A nanobody directed at the C-terminal domain of a Fanconi anaemia group E protein

The target was a Fanconi anaemia group E protein C-terminal domain-containing protein from Pentapetalae.

Target sequence: MNLLGQAKFSALSCLPKLLVLEQPASRVLMTATMEYCKLHQRAAVYALLFPLILRKEGINNPICDVITRIIKECLHPAHVSAFCQKLLCGEEDAKRFICLPCHQSLICNKLVWAESLFNLFQNILIITFTLTQDSIDHLVDQLRELAERFSKSLKFGNFLLCFVTKCSQLLKSHKLSLIEAVEHTNTLVTKSIISKVASL

Starting nanobody, numbered sequentially rather than by an antibody scheme: QVQLQESGGGSVQAGGSLRLSCVASGSISSIYAMDWYRQAPGKQRELVAGIDSNGITYYGDFVKGRFTISRDNAKNTVYLQMDSLKPEDTAVYYCAAIAEVGLTNLLDYWGHGTQVTVSS

Predicted complex (target, then binder):
């Protein structure tokens, strides 16, 4: 089998195994995944990242770790920025993604917000600052809607603190909206977030 | 294999316009997205614009409405209309495609690039 056939086989065998992770990925699975992603960075965004992040059940910690490693070790920052921009755009059908047809029933057209997803976005911000103003604006809109639902989640609070700290230059026009949102939260970090937002 | 052919590059004065084209050819089952990237000497390659098979577009932050991407699906061609060009837009512009080759494998394909030079 030629090199293209080998790459084809690796991509086909990786996604189904990644989608059902309940424990950390095996070394073999992770190595195969990383090799594909390094060779085909943009294709990997469509073949692996979008299907994983849009999993109907939402992401869990093992899947979050896989996505984080791909972003950290395989993708040029421009590809991460494009991924985030498309993921966070405001158009309802803009999140339709290129996926293998046999996996379409496992994917949701909207993000399933849960604590692992906040952890993923926190990891993205820590690894690299790649968000555009447009992505920031849409993310703020989402966080405002989620603040009451996740009012007691420390993972939501930690993400929000990281977000306002790392993205402060792009958040100046959102000061009042963020204060309103963070006042719905009650966690160990709520006062720290209020302080950061007040200094925007 | 799959080949990407860029055209439309050249030299222009600041404030001018250029239109880039990229045609994909070869053994392609489907094209999921086509993008334009650019790279100036000594800088990292950066996203300029992209369009997926559903017509959804996305742009690099520096574009600020100056460039427009469009696609002709029948010809597997993507266009980049570049208006209000600035000297900092000087770079080699690369076409990229995310294409399925064979039954279900997605791979990246890159063109050779076309030079755009914007004089003060």
């Amino acid at each position: 089998m030629n090199l293209l056939g080998q790459a084809k086989f690796s991509a086909l065998s990786c996604l189904p195994k990644l989608l059902v992770l309940e424990q950390p990925a095996s070394r073999v699975l992770m190595t195969a995944t990383m090799e594909y992603c390094k060779l085909h960075q943009r294709a990997a965004v469509y073949a692996l990242l979008f299907p994983l992040i849009l999993r109907k059940e939402g992401i869990n910690n093992p899947i979050c770790d896989v996505i984080t490693r791909i972003i950290k070790e395989c993708l040029h920052p421009a590809h991460v920025s494009a991924f985030c921009q498309k993921l966070l755009c405001g158009e309802e059908d803009a999140k339709r993604f290129i996926c293998l047809p046999c996996h379409q029933s496992l994917i949701c057209n909207k993000l399933v917000w849960a604590e692992s997803l906040f952890n993923l976005f926190q990891n993205i911000l820590i690894i690299t600052f790649t968000l555009t103003q447009d992505s920031i604006d849409h993310l703020v809109d989402q966080l405002r809607e989620l603040a009451e639902r996740f009012s007691k989640s420390l993972k939501f609070g930690n993400f929000l603190l990281c977000f306002v700290t790392k993205c402060s230059q792009l958040l100046k026009s959102h000061k009042l909206s963020l204060i309103e949102a963070v006042e719905h939260t009650n966690t160990l970090v709520t006062k720290s977030i209020i302080s950061k937002v007040a200094s925007l | 294999q799959v080949q990407l052919q860029e055209s439309g590059g050249g030299s222009v004065q600041a404030g001018g316009s250029l239109r880039l084209s990229c045609v994909a050819s070869g053994s392609i089952s489907s094209i999921y997205a086509m993008d334009w990237y650019r790279q100036a000497p000594g800088k990292q390659r950066e996203l300029v614009a992209g369009i997926d098979s559903n017509g959804i577009t996305y742009y690099g932050d520096f574009v600020k409405g100056r460039f427009t991407i469009s696609r002709d699906n029948a010809k597997n061609t993507v266009y980049l209309q570049m208006d209000s060009l600035k000297p900092e837009d000087t770079a080699v512009y690369y076409c990229a495609a995310i294409a399925e080759v064979g039954l279900t494998n997605l791979l990246d394909y890159w063109g050779h690039g076309t030079q755009v030079t914007v004089s003060s």

All structures and binding outcomes described here were predicted by computation, and none was measured.

(1) With the change D35→L in CDR1, predicted binding fell sharply relative to the starting design. Binder D35 had formed a salt bridge with target R42. Leucine is similar in size to aspartate but can offer an arginine neither charge nor hydrogen bonds, and the variant could not be placed reliably on the target. Since nothing else was changed, the result suggested that the interface depended on an acidic partner for that arginine. The starting design remained the current lead.

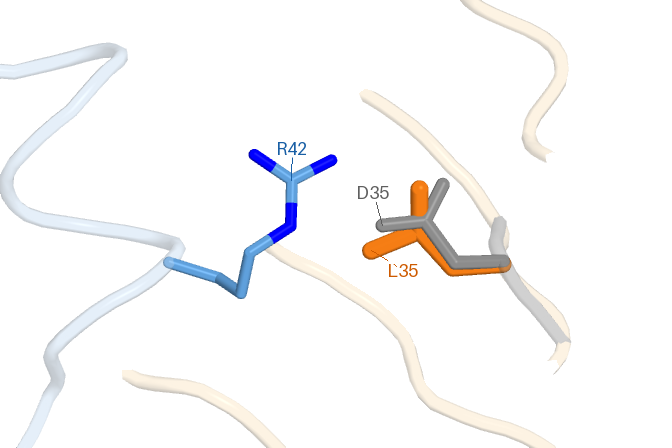
D35→L beside target R42, with the old side chain in gray, the new one in orange and the target in blue. Only one of the repeated predictions is pictured each time, with dashes for its possible hydrogen bonds; the discussion ignores those that don't recur across predictions.

(2) In the D108→Y variant, predicted recognition of the target was far poorer than in the current lead. Binder D108, in CDR3, had rested against target H40, R42 and A43. Its backbone was hydrogen-bonded to H40, and its side chain to the target backbone at Q41, R42 and A43. A small carboxylate is well suited to accepting bonds from successive amides at the start of a helix, an arrangement that a bulky, neutral ring probably could not reproduce. No dependable complex emerged, and aspartate was retained.

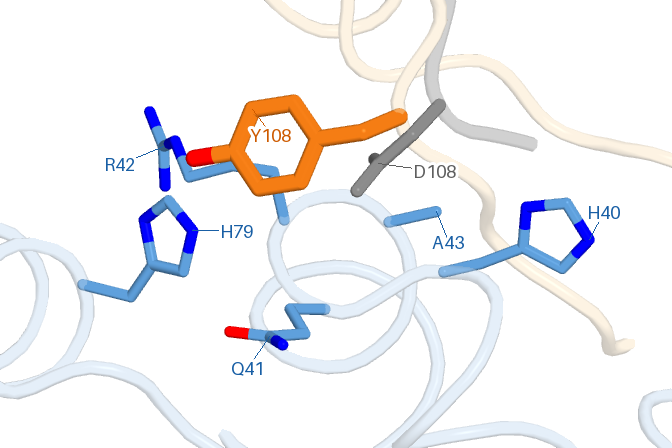
D108→Y with target H40, Q41, R42, A43 and H79.

(3) The binder with N105→D was expected to bind the target more avidly than the current lead. Binder N105, in CDR3, had only grazed target A7, A11 and Y36, whereas the aspartate lay against target S10 and formed hydrogen bonds with it and with the backbone of A11. A charged acceptor may have suited these donors better than a neutral amide. The whole pose also shifted: binder Y58 gained contact with target A82, while binder Q44 left target H76 and binder D108 no longer packed against target A43. The benefit therefore need not have been purely local. This variant became the current lead.

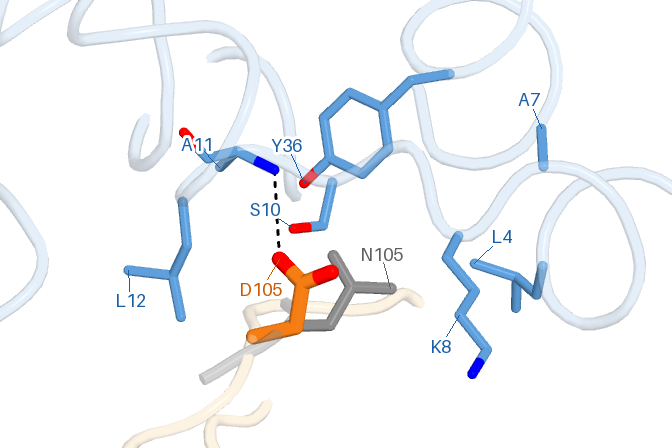
N105→D among target residues including A7, S10, A11 and Y36.

(4) Modelling of I98→V, also in CDR3, suggested better binding to the target. In the current lead, binder I98 packed against target R42 and A43, and the valine did the same. Both side chains are hydrophobic and β-branched, valine being shorter by one carbon. The smaller group may have fitted more comfortably, but the contacts themselves did not explain the gain. V98 was carried forward.

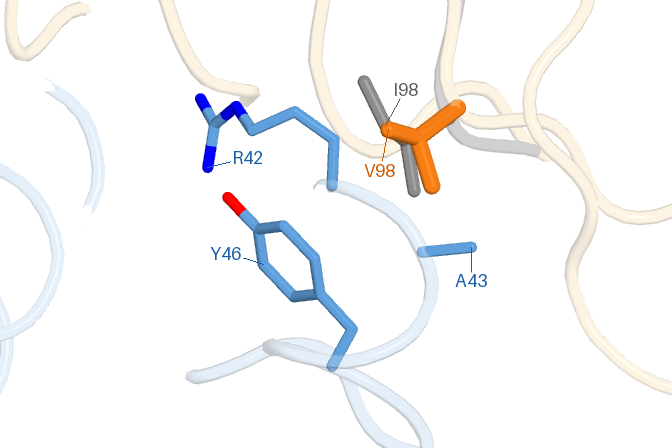
I98→V with target R42, A43 and Y46.

(5) With the current lead as the baseline, D35→L/D52→E/Y109→I greatly lowered predicted affinity. The changes removed the salt bridge from binder D35 to target R42 and lengthened the CDR2 acid that had paired with target K86. Binder Y109, in CDR3, had made no consistent contact. The variant had no credible binding geometry and was discarded. Because D35→L had already been severely damaging alone, the result said little about the other two changes.

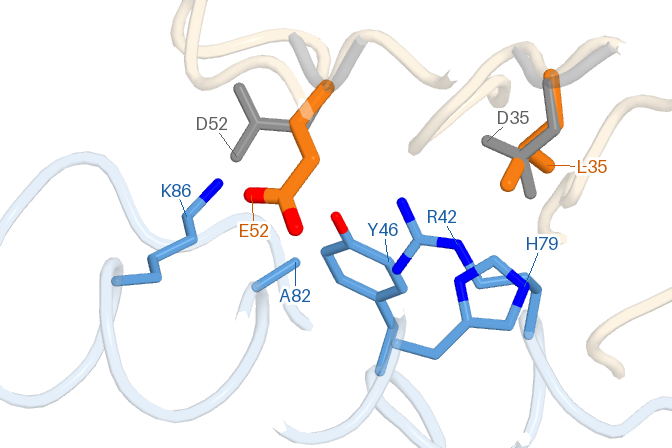
D52→E and D35→L with target R42, Y46, H79, A82 and K86.

(6) With I56→L/T57→S in CDR2, predicted binding went up. Binder L56 lay against target Q85 and K86, as the isoleucine had, presumably covering the nonpolar stretches of their long side chains. Binder T57 had only brushed target Q85, and the serine made no persistent contact. The altered branching at position 56 might have eased packing, but no new interaction accounted for the improvement, and neither change was tested alone. Both entered the current lead.

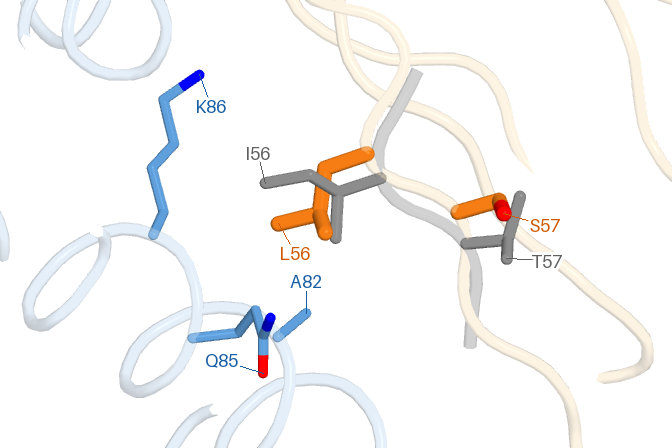
I56→L and T57→S with target A82, Q85 and K86.

(7) In the Y32→L/L106→D/L107→W variant, predicted recognition was much poorer than in the current lead. Binder Y32, in CDR1, had packed against target Y46, F97 and C99, with hydrogen bonds from its backbone to Y46 and from its side chain to the backbone of C99. In CDR3, L106 had lain against target Y46, A47 and L100, its backbone bonded to target Y36, and L107 had rested on target H40. The variant removed an aromatic ring, introduced a charge at a largely nonpolar patch and added bulk beside the histidine. Any of these could have explained why no stable pose was found, and none was kept.

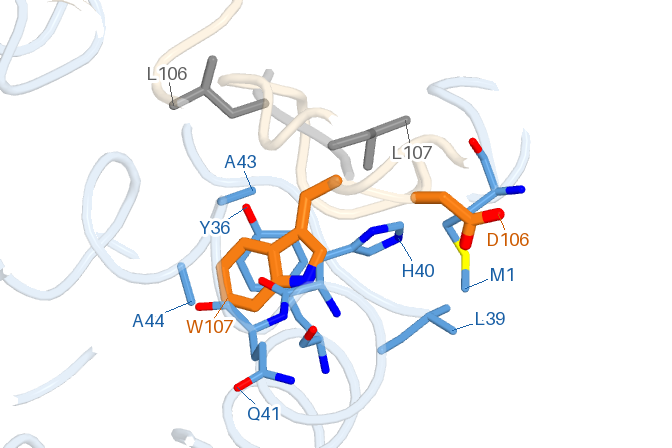
L107→W and L106→D near target Y36, L39, H40, Q41 and A43.

(8) The binder with Y32→F/D108→E was expected to bind far less avidly than the current lead. Both changes were chemically conservative, yet the model could not settle on a complex. Phenylalanine preserved the ring at binder position 32 but lacked the hydroxyl needed to bond to the backbone of target C99. Glutamate preserved the charge at position 108, but its extra methylene may have carried the carboxylate past the backbone of target Q41, R42 and A43. The two effects could not be separated, and the lead stood.

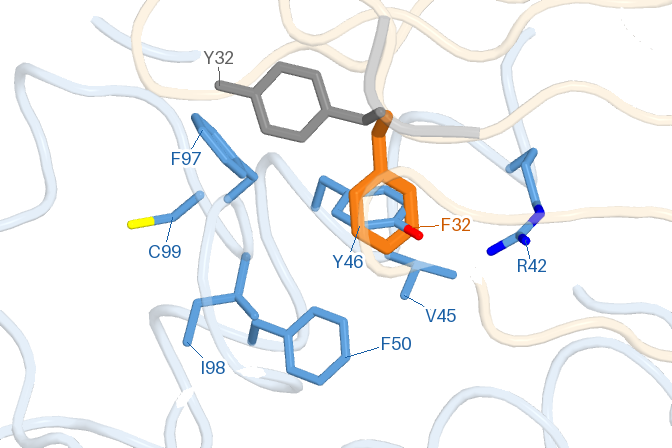
Y32→F with target residues including Y46, F97 and C99.

(9) Modelling of Y32→M/L107→V/D108→E suggested much poorer binding, with no trustworthy pose. Methionine lacked both the ring and the hydroxyl that binder Y32 had presented to the target, and valine shortened the side chain that had met target H40. This variant shared D108→E with the previous one, which was consistent with charge alone being insufficient at that position. Both had also lost Y32, however, so glutamate could not be singled out. The changes were dropped.

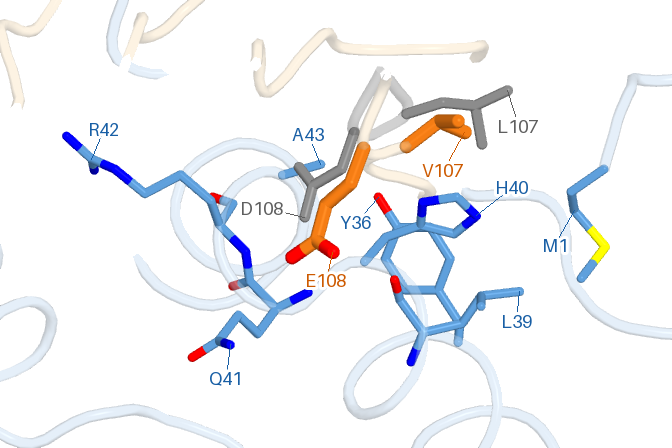
D108→E and L107→V with target residues including H40, Q41, R42 and A43.

(10) Relative to the current lead, D35→I/D105→E lowered predicted affinity substantially. Isoleucine, like leucine before it, could not maintain the salt bridge with target R42. Binder D105 had been hydrogen-bonded to the backbone of target A11, and glutamate would have altered the reach of that acceptor. No reliable complex was obtained. The loss of the acid at position 35 was a plausible sufficient cause, leaving tolerance for E105 unresolved, and both aspartates were retained.

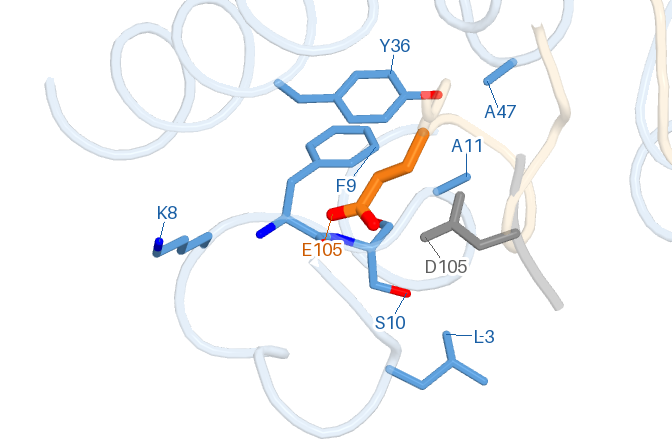
D105→E with target residues including K8, S10, A11 and Y36.

(11) With L107→S/D108→T, predicted binding dropped steeply and the binder's position on the target became uncertain. Serine removed most of the nonpolar surface with which binder L107 had met target H40. Threonine, although small and polar, offered only a neutral hydroxyl to the target backbone from Q41 to A43, where D108 had supplied a carboxylate. The result fitted a need for aspartate there, though the change at position 107 may also have contributed. The current lead was unchanged.

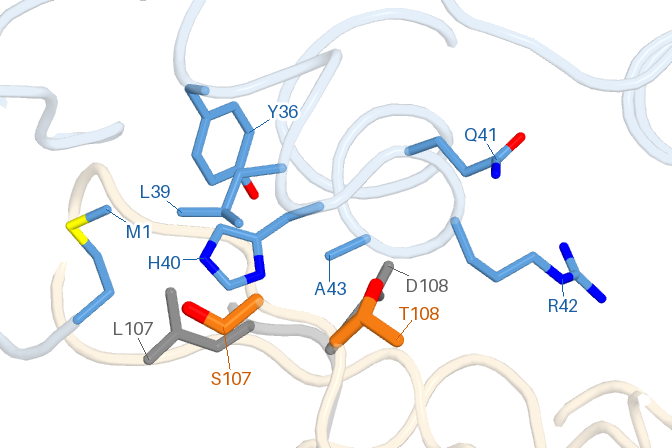
D108→T and L107→S with target residues including H40, Q41, R42 and A43.

(12) In the Y58→N/E100→G/T104→V variant, predicted recognition was improved over the current lead. Binder Y58, in CDR2, had hydrogen-bonded to target R42 and packed against R42, H79 and A82. The shorter asparagine gave up the arginine, bonding instead to target H79 and the backbone of A78 while lying against A78 and A82. Binder D35 gained packing against target R42, perhaps because the ring had vacated nearby space. In CDR3, G100 lost the contact that glutamate had made with target L100, and V104 kept the contact with target L12 using a wholly nonpolar side chain. Both changes removed polar groups from beside leucines, which may have helped. No single change could be credited, and all three were carried forward.

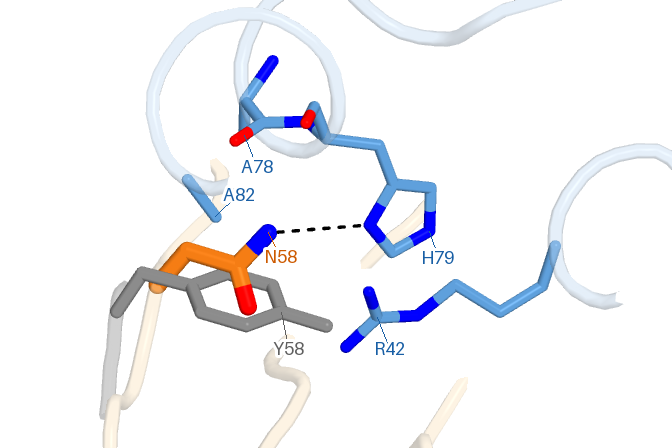
Y58→N with target R42, A78, H79 and A82.

(13) The binder with N58→S/V98→Y was expected to bind much less avidly than the current lead, although a complex was still modelled. Binder S58 lost the hydrogen bonds to target A78 and H79 and only skimmed A82, while binder Y98 kept contact with target R42 but not A43. Hydrogen bonds also disappeared elsewhere, between binder N54 and the backbone of target D93, and from the backbones of binder L106 and D108 to target Y36 and H40, respectively. Binder L106 gained contact with target A43. Serine may have been too short, or tyrosine large enough to displace CDR3, or both. The variant was set aside.

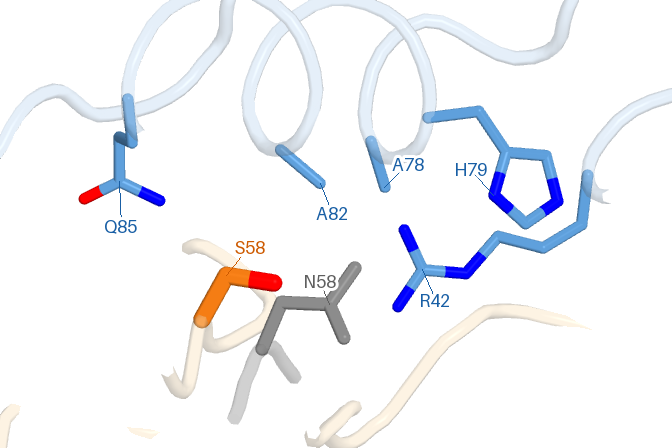
N58→S with target R42, A78, H79, A82 and Q85.

(14) Modelling of D35→Y/I51→D suggested far poorer binding. In the current lead, binder D35 packed against target R42, formed the salt bridge with it and hydrogen-bonded to target H79. Tyrosine put a large neutral ring into this polar site. Binder I51, in CDR2, had made only marginal contact with target R42, and since this residue usually faces the nanobody core, an aspartate may have disturbed the fold. No convincing pose was found, as with every other replacement of D35, and neither change was adopted.

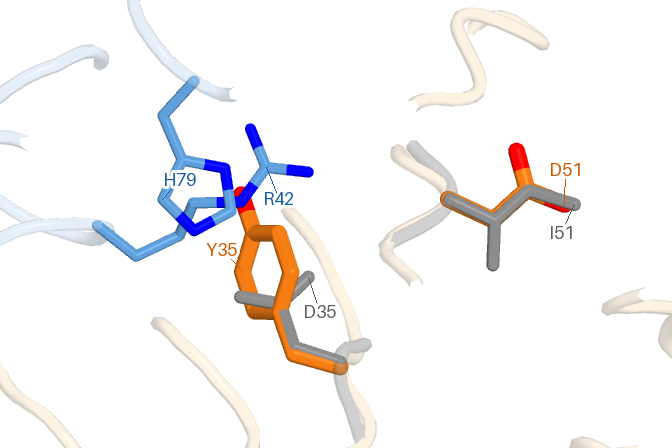
D35→Y and I51→D with target R42 and H79.

(15) Against the current lead, N58→R markedly lowered predicted affinity and left the binder without a well-defined placement. Binder N58 had fitted against target A78 and A82, bonding to H79 and the backbone of A78. Arginine is much longer and would have brought a positive charge close to target R42, so crowding and repulsion were both plausible causes. Asparagine was retained.

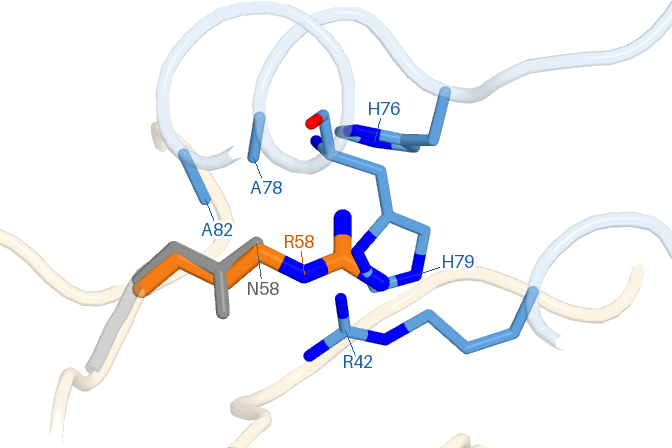
N58→R with target R42, H76, A78, H79 and A82.

The best design overall was variant 12, which carried I56→L/T57→S/Y58→N/I98→V/E100→G/T104→V/N105→D. It was predicted to bind far better than the starting nanobody, and its interface was modelled with confidence.

Final sequence: QVQLQESGGGSVQAGGSLRLSCVASGSISSIYAMDWYRQAPGKQRELVAGIDSNGLSNYGDFVKGRFTISRDNAKNTVYLQMDSLKPEDTAVYYCAAVAGVGLVDLLDYWGHGTQVTVSS

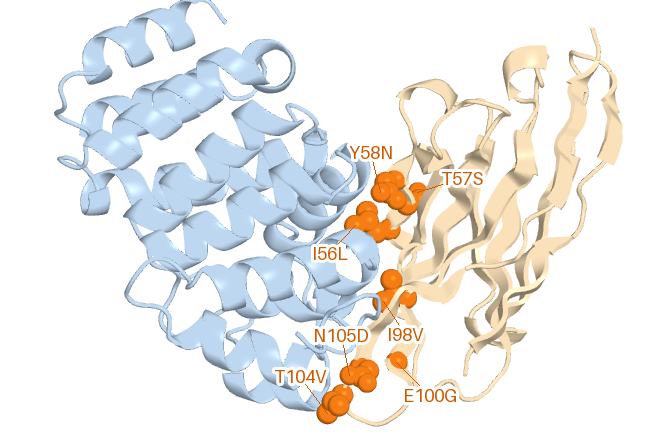
The final complex, with the target in pale blue, the binder in pale orange and the side chains that differ from the start as orange spheres.

The predictions favored a binder anchored by two aspartates: D35, paired with target R42 and H79, and D108, bonded to the target backbone from Q41 to A43. Around these, they favored a small hydrophobic residue at binder position 98 and an aspartate at 105, although the latter's bond to target A11 was not among the final design's main contacts.

Other preferences rested on the modelled contacts and on combined changes. Binder Y32 and L106 covered the largely nonpolar surface around target Y46, while L107 met target H40 and V104 met target L12. In CDR2, D52 and N54 supplied acidic and polar partners for target K86, L56 packed along the same helix, and the compact amide of N58 engaged target A78 and H79.

The predictions argued most clearly against a hydrophobic residue at binder position 35, a ring at 108 and an arginine at 58. More tentatively, they disfavored bulk at 98, charge at 106, loss of the tyrosine at 32 and even a conservative lengthening of the aspartate at 108.